# A minibinder at the two ends of an acyl-CoA thioesterase

The starting design is a 72-residue minibinder that lays its fourth strand and its helix against a bacterial acyl-CoA thioesterase, at a site where the two ends of the target chain come together. All structures and binding outcomes here come from computation, not from experiment.

Target sequence: MKVEIELEVQYRDLDPLGHVNNAVYLSYFEQARVKMFENLYKDNPNYNFVIAHAEIDYLKPLYLEKIKIVCWVSNIGKTSFKMDYEIYNSKNEICAKGSTIQVMFDPLKKQKIKIDEKFRNYLASFFYSPHKSF

Starting design: MKTQTFIRRKGNKEVIIKIRKYRDYYAVYGVYRNNPKDGGQPYIIKFEDEYKRSRKTTIPAILKMIASAFLN

Backbone model:
Amino acid sequence: MKVEIELEVQYRDLDPLGHVNNAVYLSYFEQARVKMFENLYKDNPNYNFVIAHAEIDYLKPLYLEKIKIVCWVSNIGKTSFKMDYEIYNSKNEICAKGSTIQVMFDPLKKQKIKIDEKFRNYLASFFYSPHKSF
Amino acid sequence: MKTQTFIRRKGNKEVIIKIRKYRDYYAVYGVYRNNPKDGGQPYIIKFEDEYKRSRKTTIPAILKMIASAFLN
Repeated sequence: MKVEIELEVQYRDLDPLGHVNNAVYLSYFEQARVKMFENLYKDNPNYNFVIAHAEIDYLKPLYLEKIKIVCWVSNIGKTSFKMDYEIYNSKNEICAKGSTIQVMFDPLKKQKIKIDEKFRNYLASFFYSPHKSF
Repeated sequence: MKTQTFIRRKGNKEVIIKIRKYRDYYAVYGVYRNNPKDGGQPYIIKFEDEYKRSRKTTIPAILKMIASAFLN
């Protein structure tokens, strides 16, 4: 499933030109990702990951407005997974697109860990591709 | 092309799922709502998906997967 989340841009998100600061877009991606995983983390707080890579294409400025973030899982590896994102403005125009790569990580051992079956099945629920099969 | 609507609820959580059956696939559209009773802000997650039709990819299987993702 690809999911859509609505946010209101905050005044503090704006740069002196009245545009959303480029670094804040990563926070919008994170907010969408947190909503996607909310039900998993309620019962399973131990699935830790770090962001190993992020890409953003800035297509149009964002202002003080209501925005939509669309996100989904686009690839599931052994220890990592990729998420894709799109941001739309209040006029429903695409303003940004990007991706993040998350790597499963044990913060105590400072080691990558494998995606287990439970987390893999959860990620698969949010995998999006046309005409997919189970 | 017939569209079927399904509703699943658990506590303050609701998911409304619309499934349209095509010859080769199911198109899925839905809305998840969380309506906290304590006066917290309700929020909505819209979602969409597509599934190739097969003996394993059935409407009950799709509904079970969506309910497990949102209503756990």

The binder's fourth strand pairs backbone to backbone with target Glu4 and Lys2, then with Lys132 in the target's C-terminal tail. The binder's helix covers a hydrophobic patch that includes target Met1, Phe126 and Phe134. Each round alters the running best, initially the starting design, and is judged against it.

## The fourth strand and its surroundings

Round 1 makes Y32N on the binder's third strand, where Tyr32 only grazes target Asn39. Predicted binding is much weaker, and the variant has no reliable placement on the target. So faint a contact hardly explains this; a small polar side chain may support the binder's own sheet poorly.

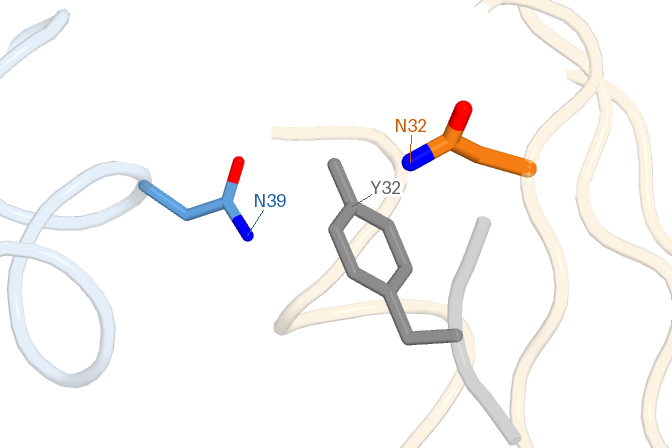
Y32N overlaid on the earlier complex near target Asn39, with the old side chain gray, the new one orange and the target blue. In every panel, a dashed line is a polar contact in that particular model; a bond that most other predictions lack is treated as absent in the text.

Round 2 tries D49Y/E50Y. Binder Asp49 rests on target Met1, hydrogen-bonds to its backbone and forms a salt bridge with target Lys132, while binder Glu50 hydrogen-bonds to target His131. The pair is computed to be highly unfavorable, leaving the complex uncertain. Two bulky rings probably fit this polar network badly, though their effects cannot be separated.

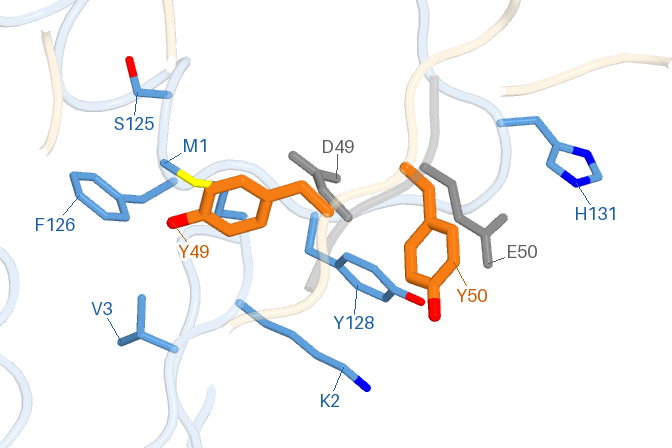
D49Y/E50Y overlaid on the earlier complex, near target Met1, Tyr128 and His131.

Round 3 brings K56L to a binder loop, where Lys56 brushes target Phe134. The modelled interaction gets weaker, and no dependable arrangement emerges. The contacts offer no clear reason.

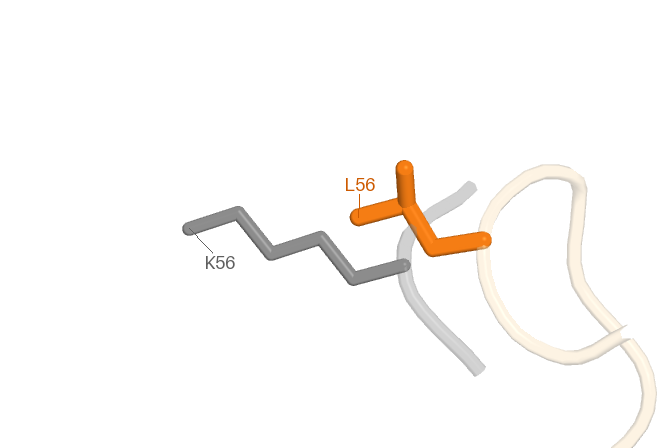
K56L, with no target residue near enough to draw.

Round 4 combines D49N/F70Y. Binder Asp49 links target Met1 and Lys132, while Phe70 on the binder's helix lies against target Met1 and Phe126, its backbone bonded to target Asn39. The combination is expected to reduce affinity sharply, and its contacts are unresolved. Either the lost charge or a hydroxyl added to a greasy patch could be responsible.

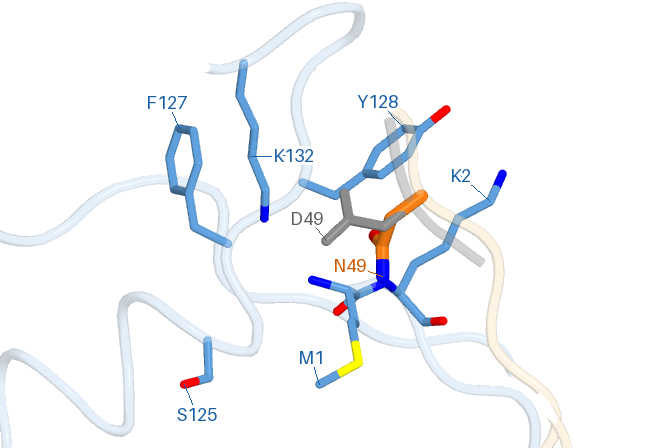
D49N overlaid on the earlier complex, near target Met1 and Lys132.

In round 5 the changes are K46R/D49P. Binder Lys46 lies alongside target Glu4, their backbones paired, and binder Asp49 again starts out holding target Met1 and Lys132. Predicted binding is far weaker, with no settled position for the binder. Proline removes both a charge and a backbone NH, a plausible cause, but the arginine may contribute.

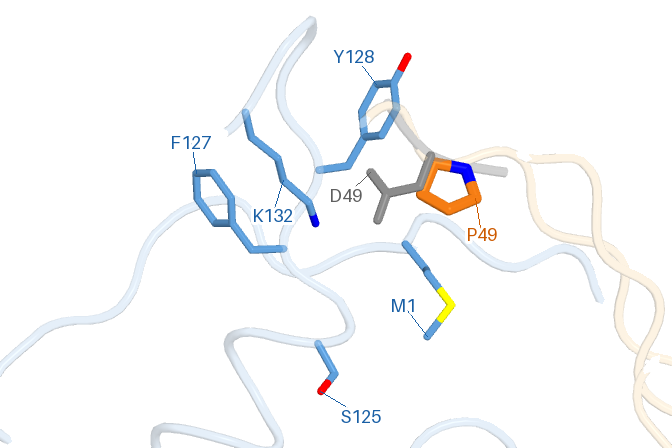
D49P overlaid on the earlier complex, near target Met1, Tyr128 and Lys132.

## Around target Met1 and Phe134

Round 6 introduces Y51F/A67Q. Binder Tyr51 leans on target Lys132 and Phe134, whereas Ala67 in the binder's helix has no lasting target contact. The pair is predicted to boost binding and becomes part of the running best. Phe51 keeps the same partners, and Gln67 finds no steady one. Shedding a hydroxyl may suit the nonpolar surroundings, or glutamine may help indirectly; neither change can be credited alone.

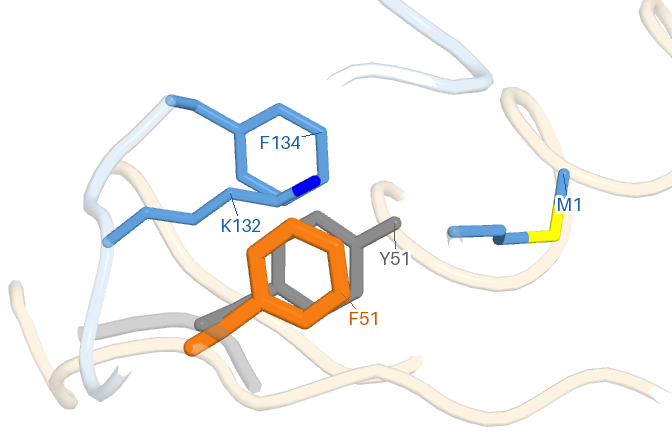
Y51F beside target Met1, Lys132 and Phe134.

Round 7 tests E48F/E50K. Binder Glu48 meets target Lys2 through both backbone pairing and a salt bridge, and binder Glu50 sits against target His131. The modelled interaction gets much weaker, and the binder's position becomes unclear. Removing two acids and adding a base probably works against a site lined by target Lys2 and Lys132.

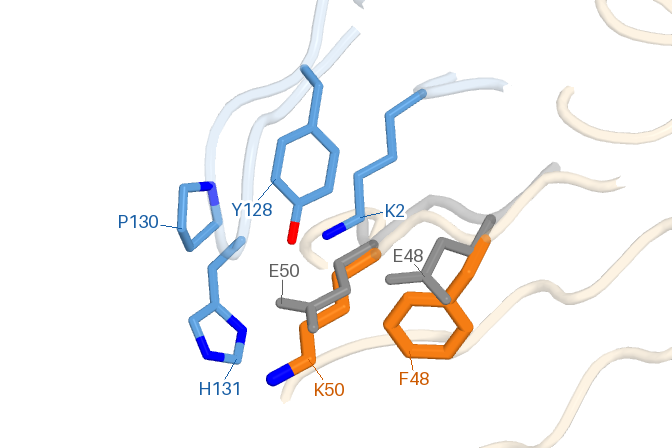
E48F/E50K overlaid on the earlier complex, near target Lys2, Pro130 and His131.

Round 8 makes F70L, replacing the binder ring that covers target Met1 and Phe126. The change is computed to be unfavorable. Leu70 still reaches both, and its backbone hydrogen-bonds to target Asn39, but binder Phe47 loses touch with target Val3, and binder Met65 and Ile66 with target Met1. The larger, flatter ring seems to keep the whole hydrophobic cluster seated.

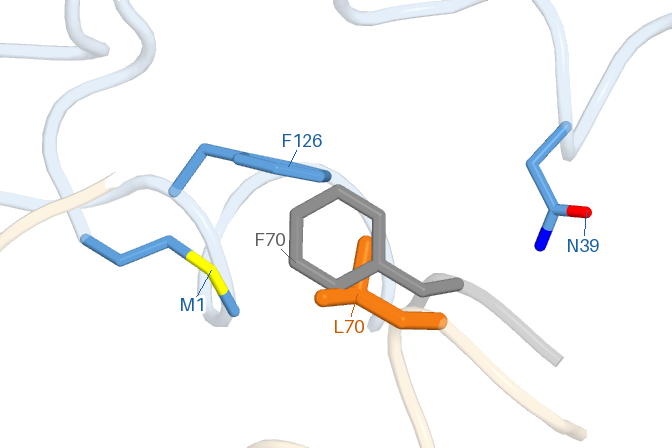
F70L among target Met1, Asn39 and Phe126.

## Between the target's N-terminal strand and its tail

Round 9 uses D49E to lengthen the binder acid that bridges target Met1 and Lys132. This is predicted to diminish binding greatly, and no trustworthy complex results. The charge is unchanged, so geometry apparently matters too: one extra methylene may carry the carboxylate past its partners.

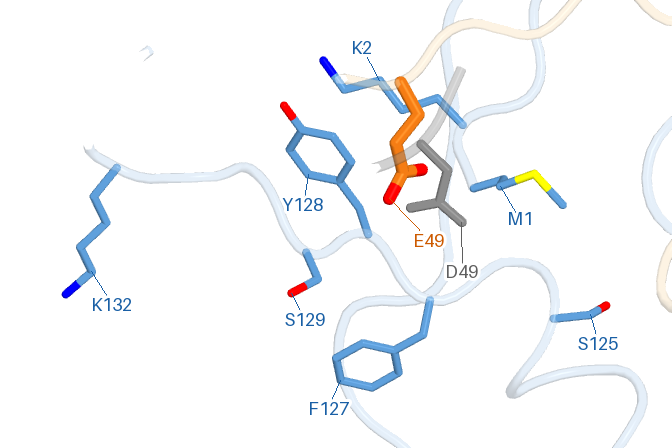
D49E near target Met1, Ser129 and Lys132.

Round 10 shortens the neighboring acid with E50D, where binder Glu50 rests on target His131. Predicted binding is stronger, and the change is carried forward. Asp50 hydrogen-bonds to target Tyr128, nestles against target Pro130 and His131, and pairs its backbone with target Lys132. The shorter side chain probably lets the strand fit more closely to the tail.

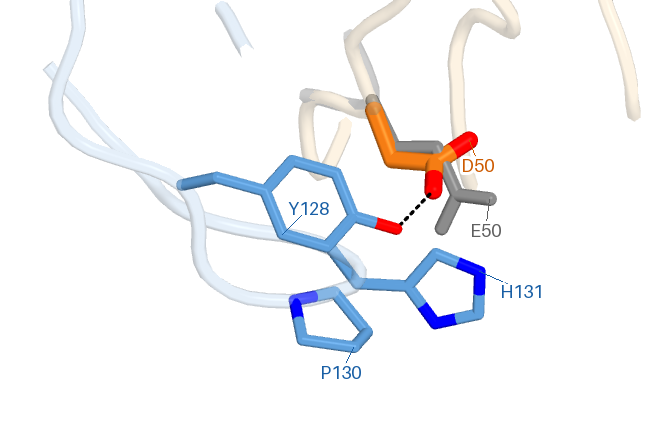
E50D beside target Tyr128, Pro130 and His131.

Round 11 pairs E48F/I66A. Binder Glu48 has its backbone pairing and salt bridge with target Lys2, and binder Ile66 presses on target Met1. Together the changes are expected to reduce affinity substantially, with no well-defined complex. The cost could come from the missing charge, a gap beside target Met1, or both.

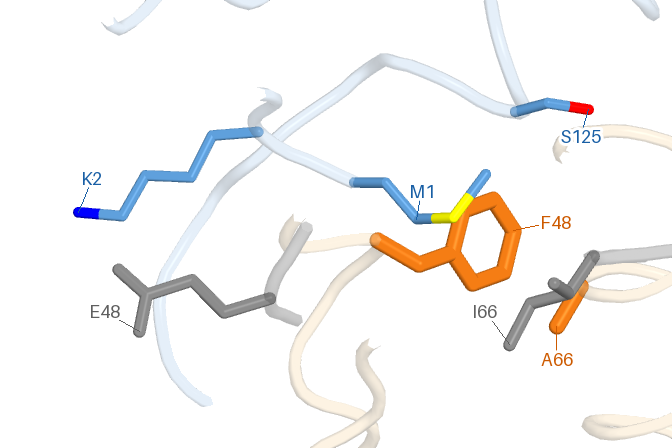
E48F/I66A overlaid on the earlier complex, near target Met1, Lys2 and Ser125.

Round 12, D49R, reverses the charge of the binder residue between target Met1 and Lys132. The modelled interaction gets far weaker, and the new contacts cannot be established. A long cation is likely to crowd this spot and repel the lysine. Together with D49E, this suggests a need for a side chain that is both short and acidic.

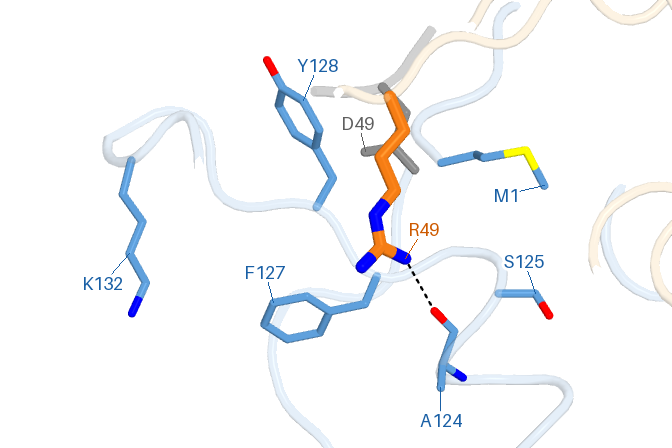
D49R near target Met1, Ser125 and Lys132.

Round 13 tries K46M, where binder Lys46 runs beside target Glu4 and pairs with its backbone. The swap is computed to be strongly unfavorable, leaving the binder without a reliable placement. Methionine can make the same backbone bonds, so the side chain evidently counts. Attraction to the glutamate may be what is lost, although no salt bridge is modelled there.

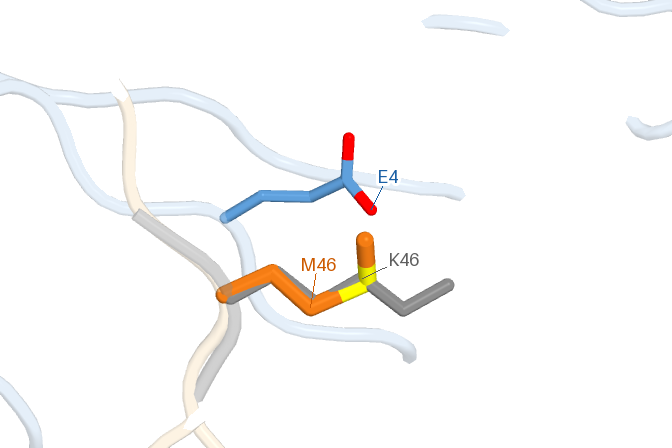
K46M overlaid on the earlier complex, next to target Glu4.

Round 14 makes D50Q at the binder aspartate that contacts target Tyr128, Pro130, His131 and Lys132. Predicted binding is much weaker, and the arrangement is uncertain. Glutamine is as long as the original glutamate but neutral, so it may give up both the close fit and a useful charge.

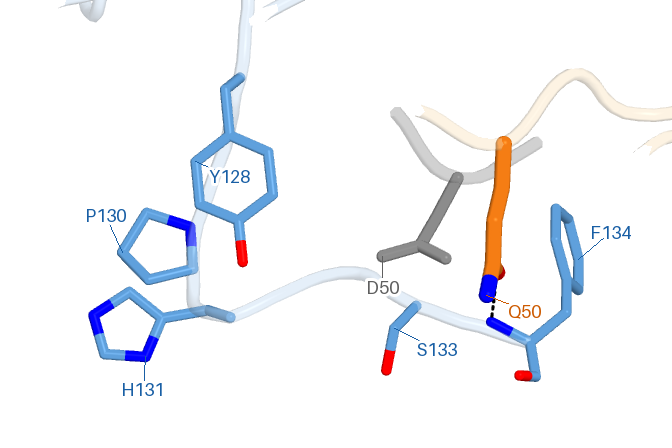
D50Q near target Tyr128, Pro130 and His131.

## Along the flanks of the interface

Round 15 introduces I45Y, where binder Ile45 tucks against target Val3 and Lys35. The change is predicted to diminish binding severely, and no clear docking emerges. Isoleucine is compact and well suited to strands, and a tyrosine ring probably lacks room between the target's strand and helix.

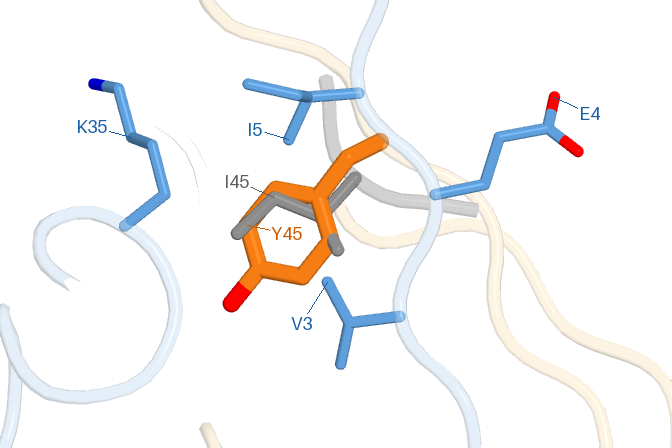
I45Y near target Val3, Ile5 and Lys35.

Round 16 trades a hydroxyl for a methyl with T57V, in the binder loop where Thr57 touches target Phe134. The modelled interaction gets weaker. Val57 contacts target Ser133 as well as Phe134, but binder Met65 leaves target Met1, and binder Ala69 loses its backbone hydrogen bond to target Tyr122. A small adjustment in the loop may shift the helix that follows.

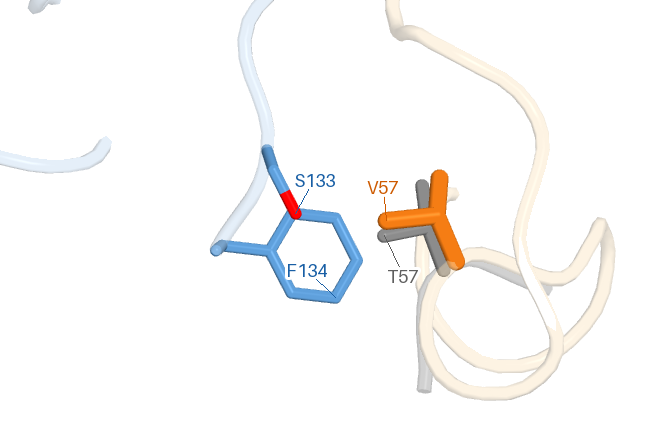
T57V beside target Ser133 and Phe134.

Round 17 combines Y22D/Y32L. Binder Tyr22 sits in a loop with no persistent target contact, and binder Tyr32 skims target Asn39. The pair is expected to enhance affinity, and both changes enter the running best. Neither new residue steadily touches the target, though binder Asp50 exchanges its hydrogen bond to target Tyr128 for one to His131. The benefit is presumably indirect and could come from either change. Leucine may preserve nonpolar packing within the binder that asparagine could not.

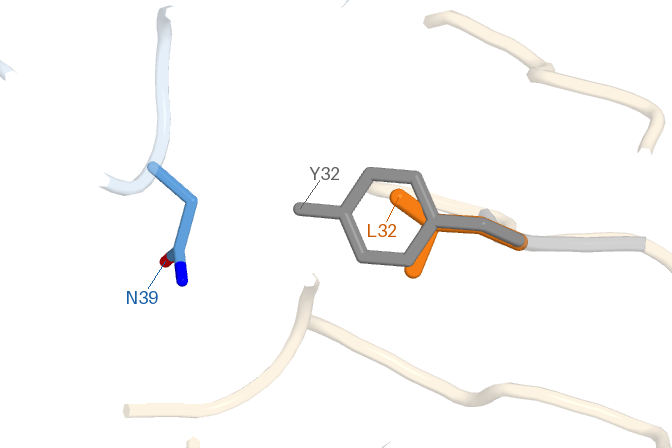
Y32L with target Asn39.

## The middle of the interface

Round 18 tests F47L/I66M, altering two binder side chains that both lie against target Met1. The result is computed to be very unfavorable, with no dependable structure for the complex. Both replacements are still hydrophobic, which suggests that shape matters around this methionine, although either could be at fault.

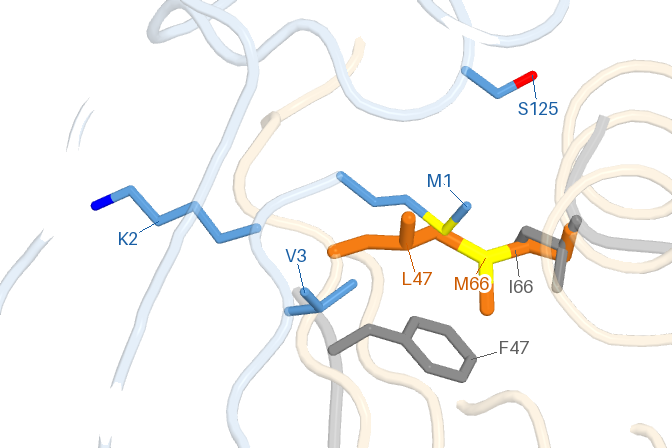
F47L/I66M overlaid on the earlier complex, near target Met1, Val3 and Ser125.

Round 19 restores two starting residues with D50E/F51Y. Binder Asp50 hydrogen-bonds to target His131 and the backbone of Lys132, and binder Phe51 leans on target Lys132 and Phe134. Predicted binding is weaker. Tyr51 keeps the same partners, while Glu50 retains the backbone pairing and touches target Pro130 and His131 but loses the hydrogen bonds to the histidine. Binder Glu48 regains a salt bridge with target Lys2, and the backbone of binder Ser68 bonds to target Asn39, apparently without compensating. The longer acid is a likely cause, given round 10, though the tyrosine may share the blame.

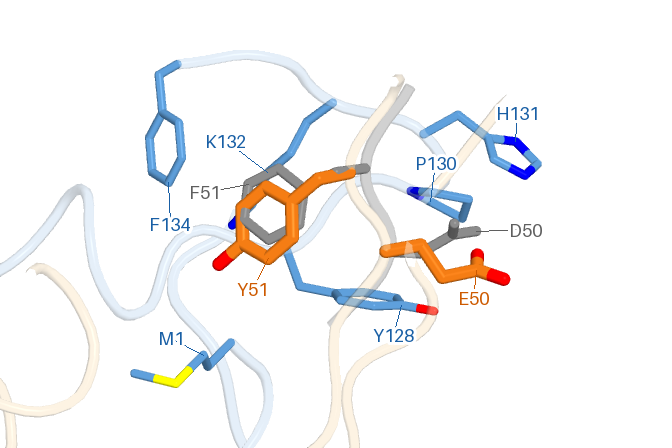
D50E/F51Y beside target Pro130, His131, Lys132 and Phe134.

## The interface as a whole

The overall best design carries Y22D/Y32L/E50D/Y51F/A67Q, from rounds 6, 10 and 17. Its predicted binding is far stronger than that of the starting design, and its interface is modelled with confidence.

Final design: MKTQTFIRRKGNKEVIIKIRKDRDYYAVYGVLRNNPKDGGQPYIIKFEDDFKRSRKTTIPAILKMIQSAFLN

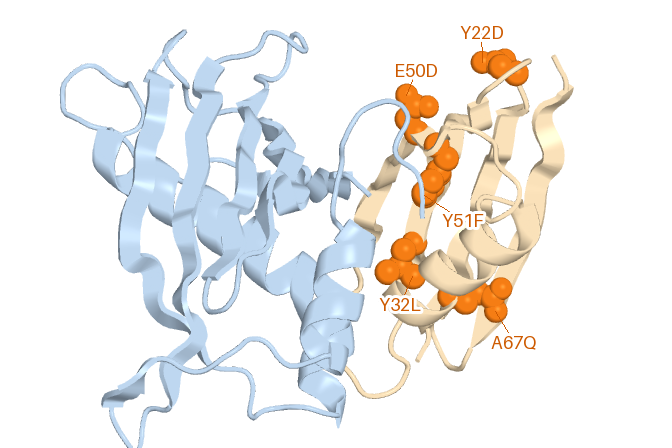
The final complex, with the target pale blue, the binder pale orange and side chains that differ from the start as orange spheres.

The predictions favor a binder strand that pairs with both ends of the target chain and presents two short acids. Binder Asp49 links target Met1 and Lys132, and binder Asp50 engages target His131; even glutamate does worse at either position. On the same strand they favor a compact hydrophobe at 45, lysine at 46 beside target Glu4, and probably glutamate at 48 beside target Lys2, though that position is never changed alone.

The nonpolar contacts come from binder Phe47, Met65, Ile66 and Phe70 around target Met1, and from binder Phe51, Thr57, Ala61 and Ile62 around target Phe134. The models prefer phenylalanine to leucine at 70 and threonine to valine at 57. They argue against bulk at 45, a small polar residue at 32, reshaping the cluster around target Met1, and lengthening the acids at 49 and 50 or removing their negative charge.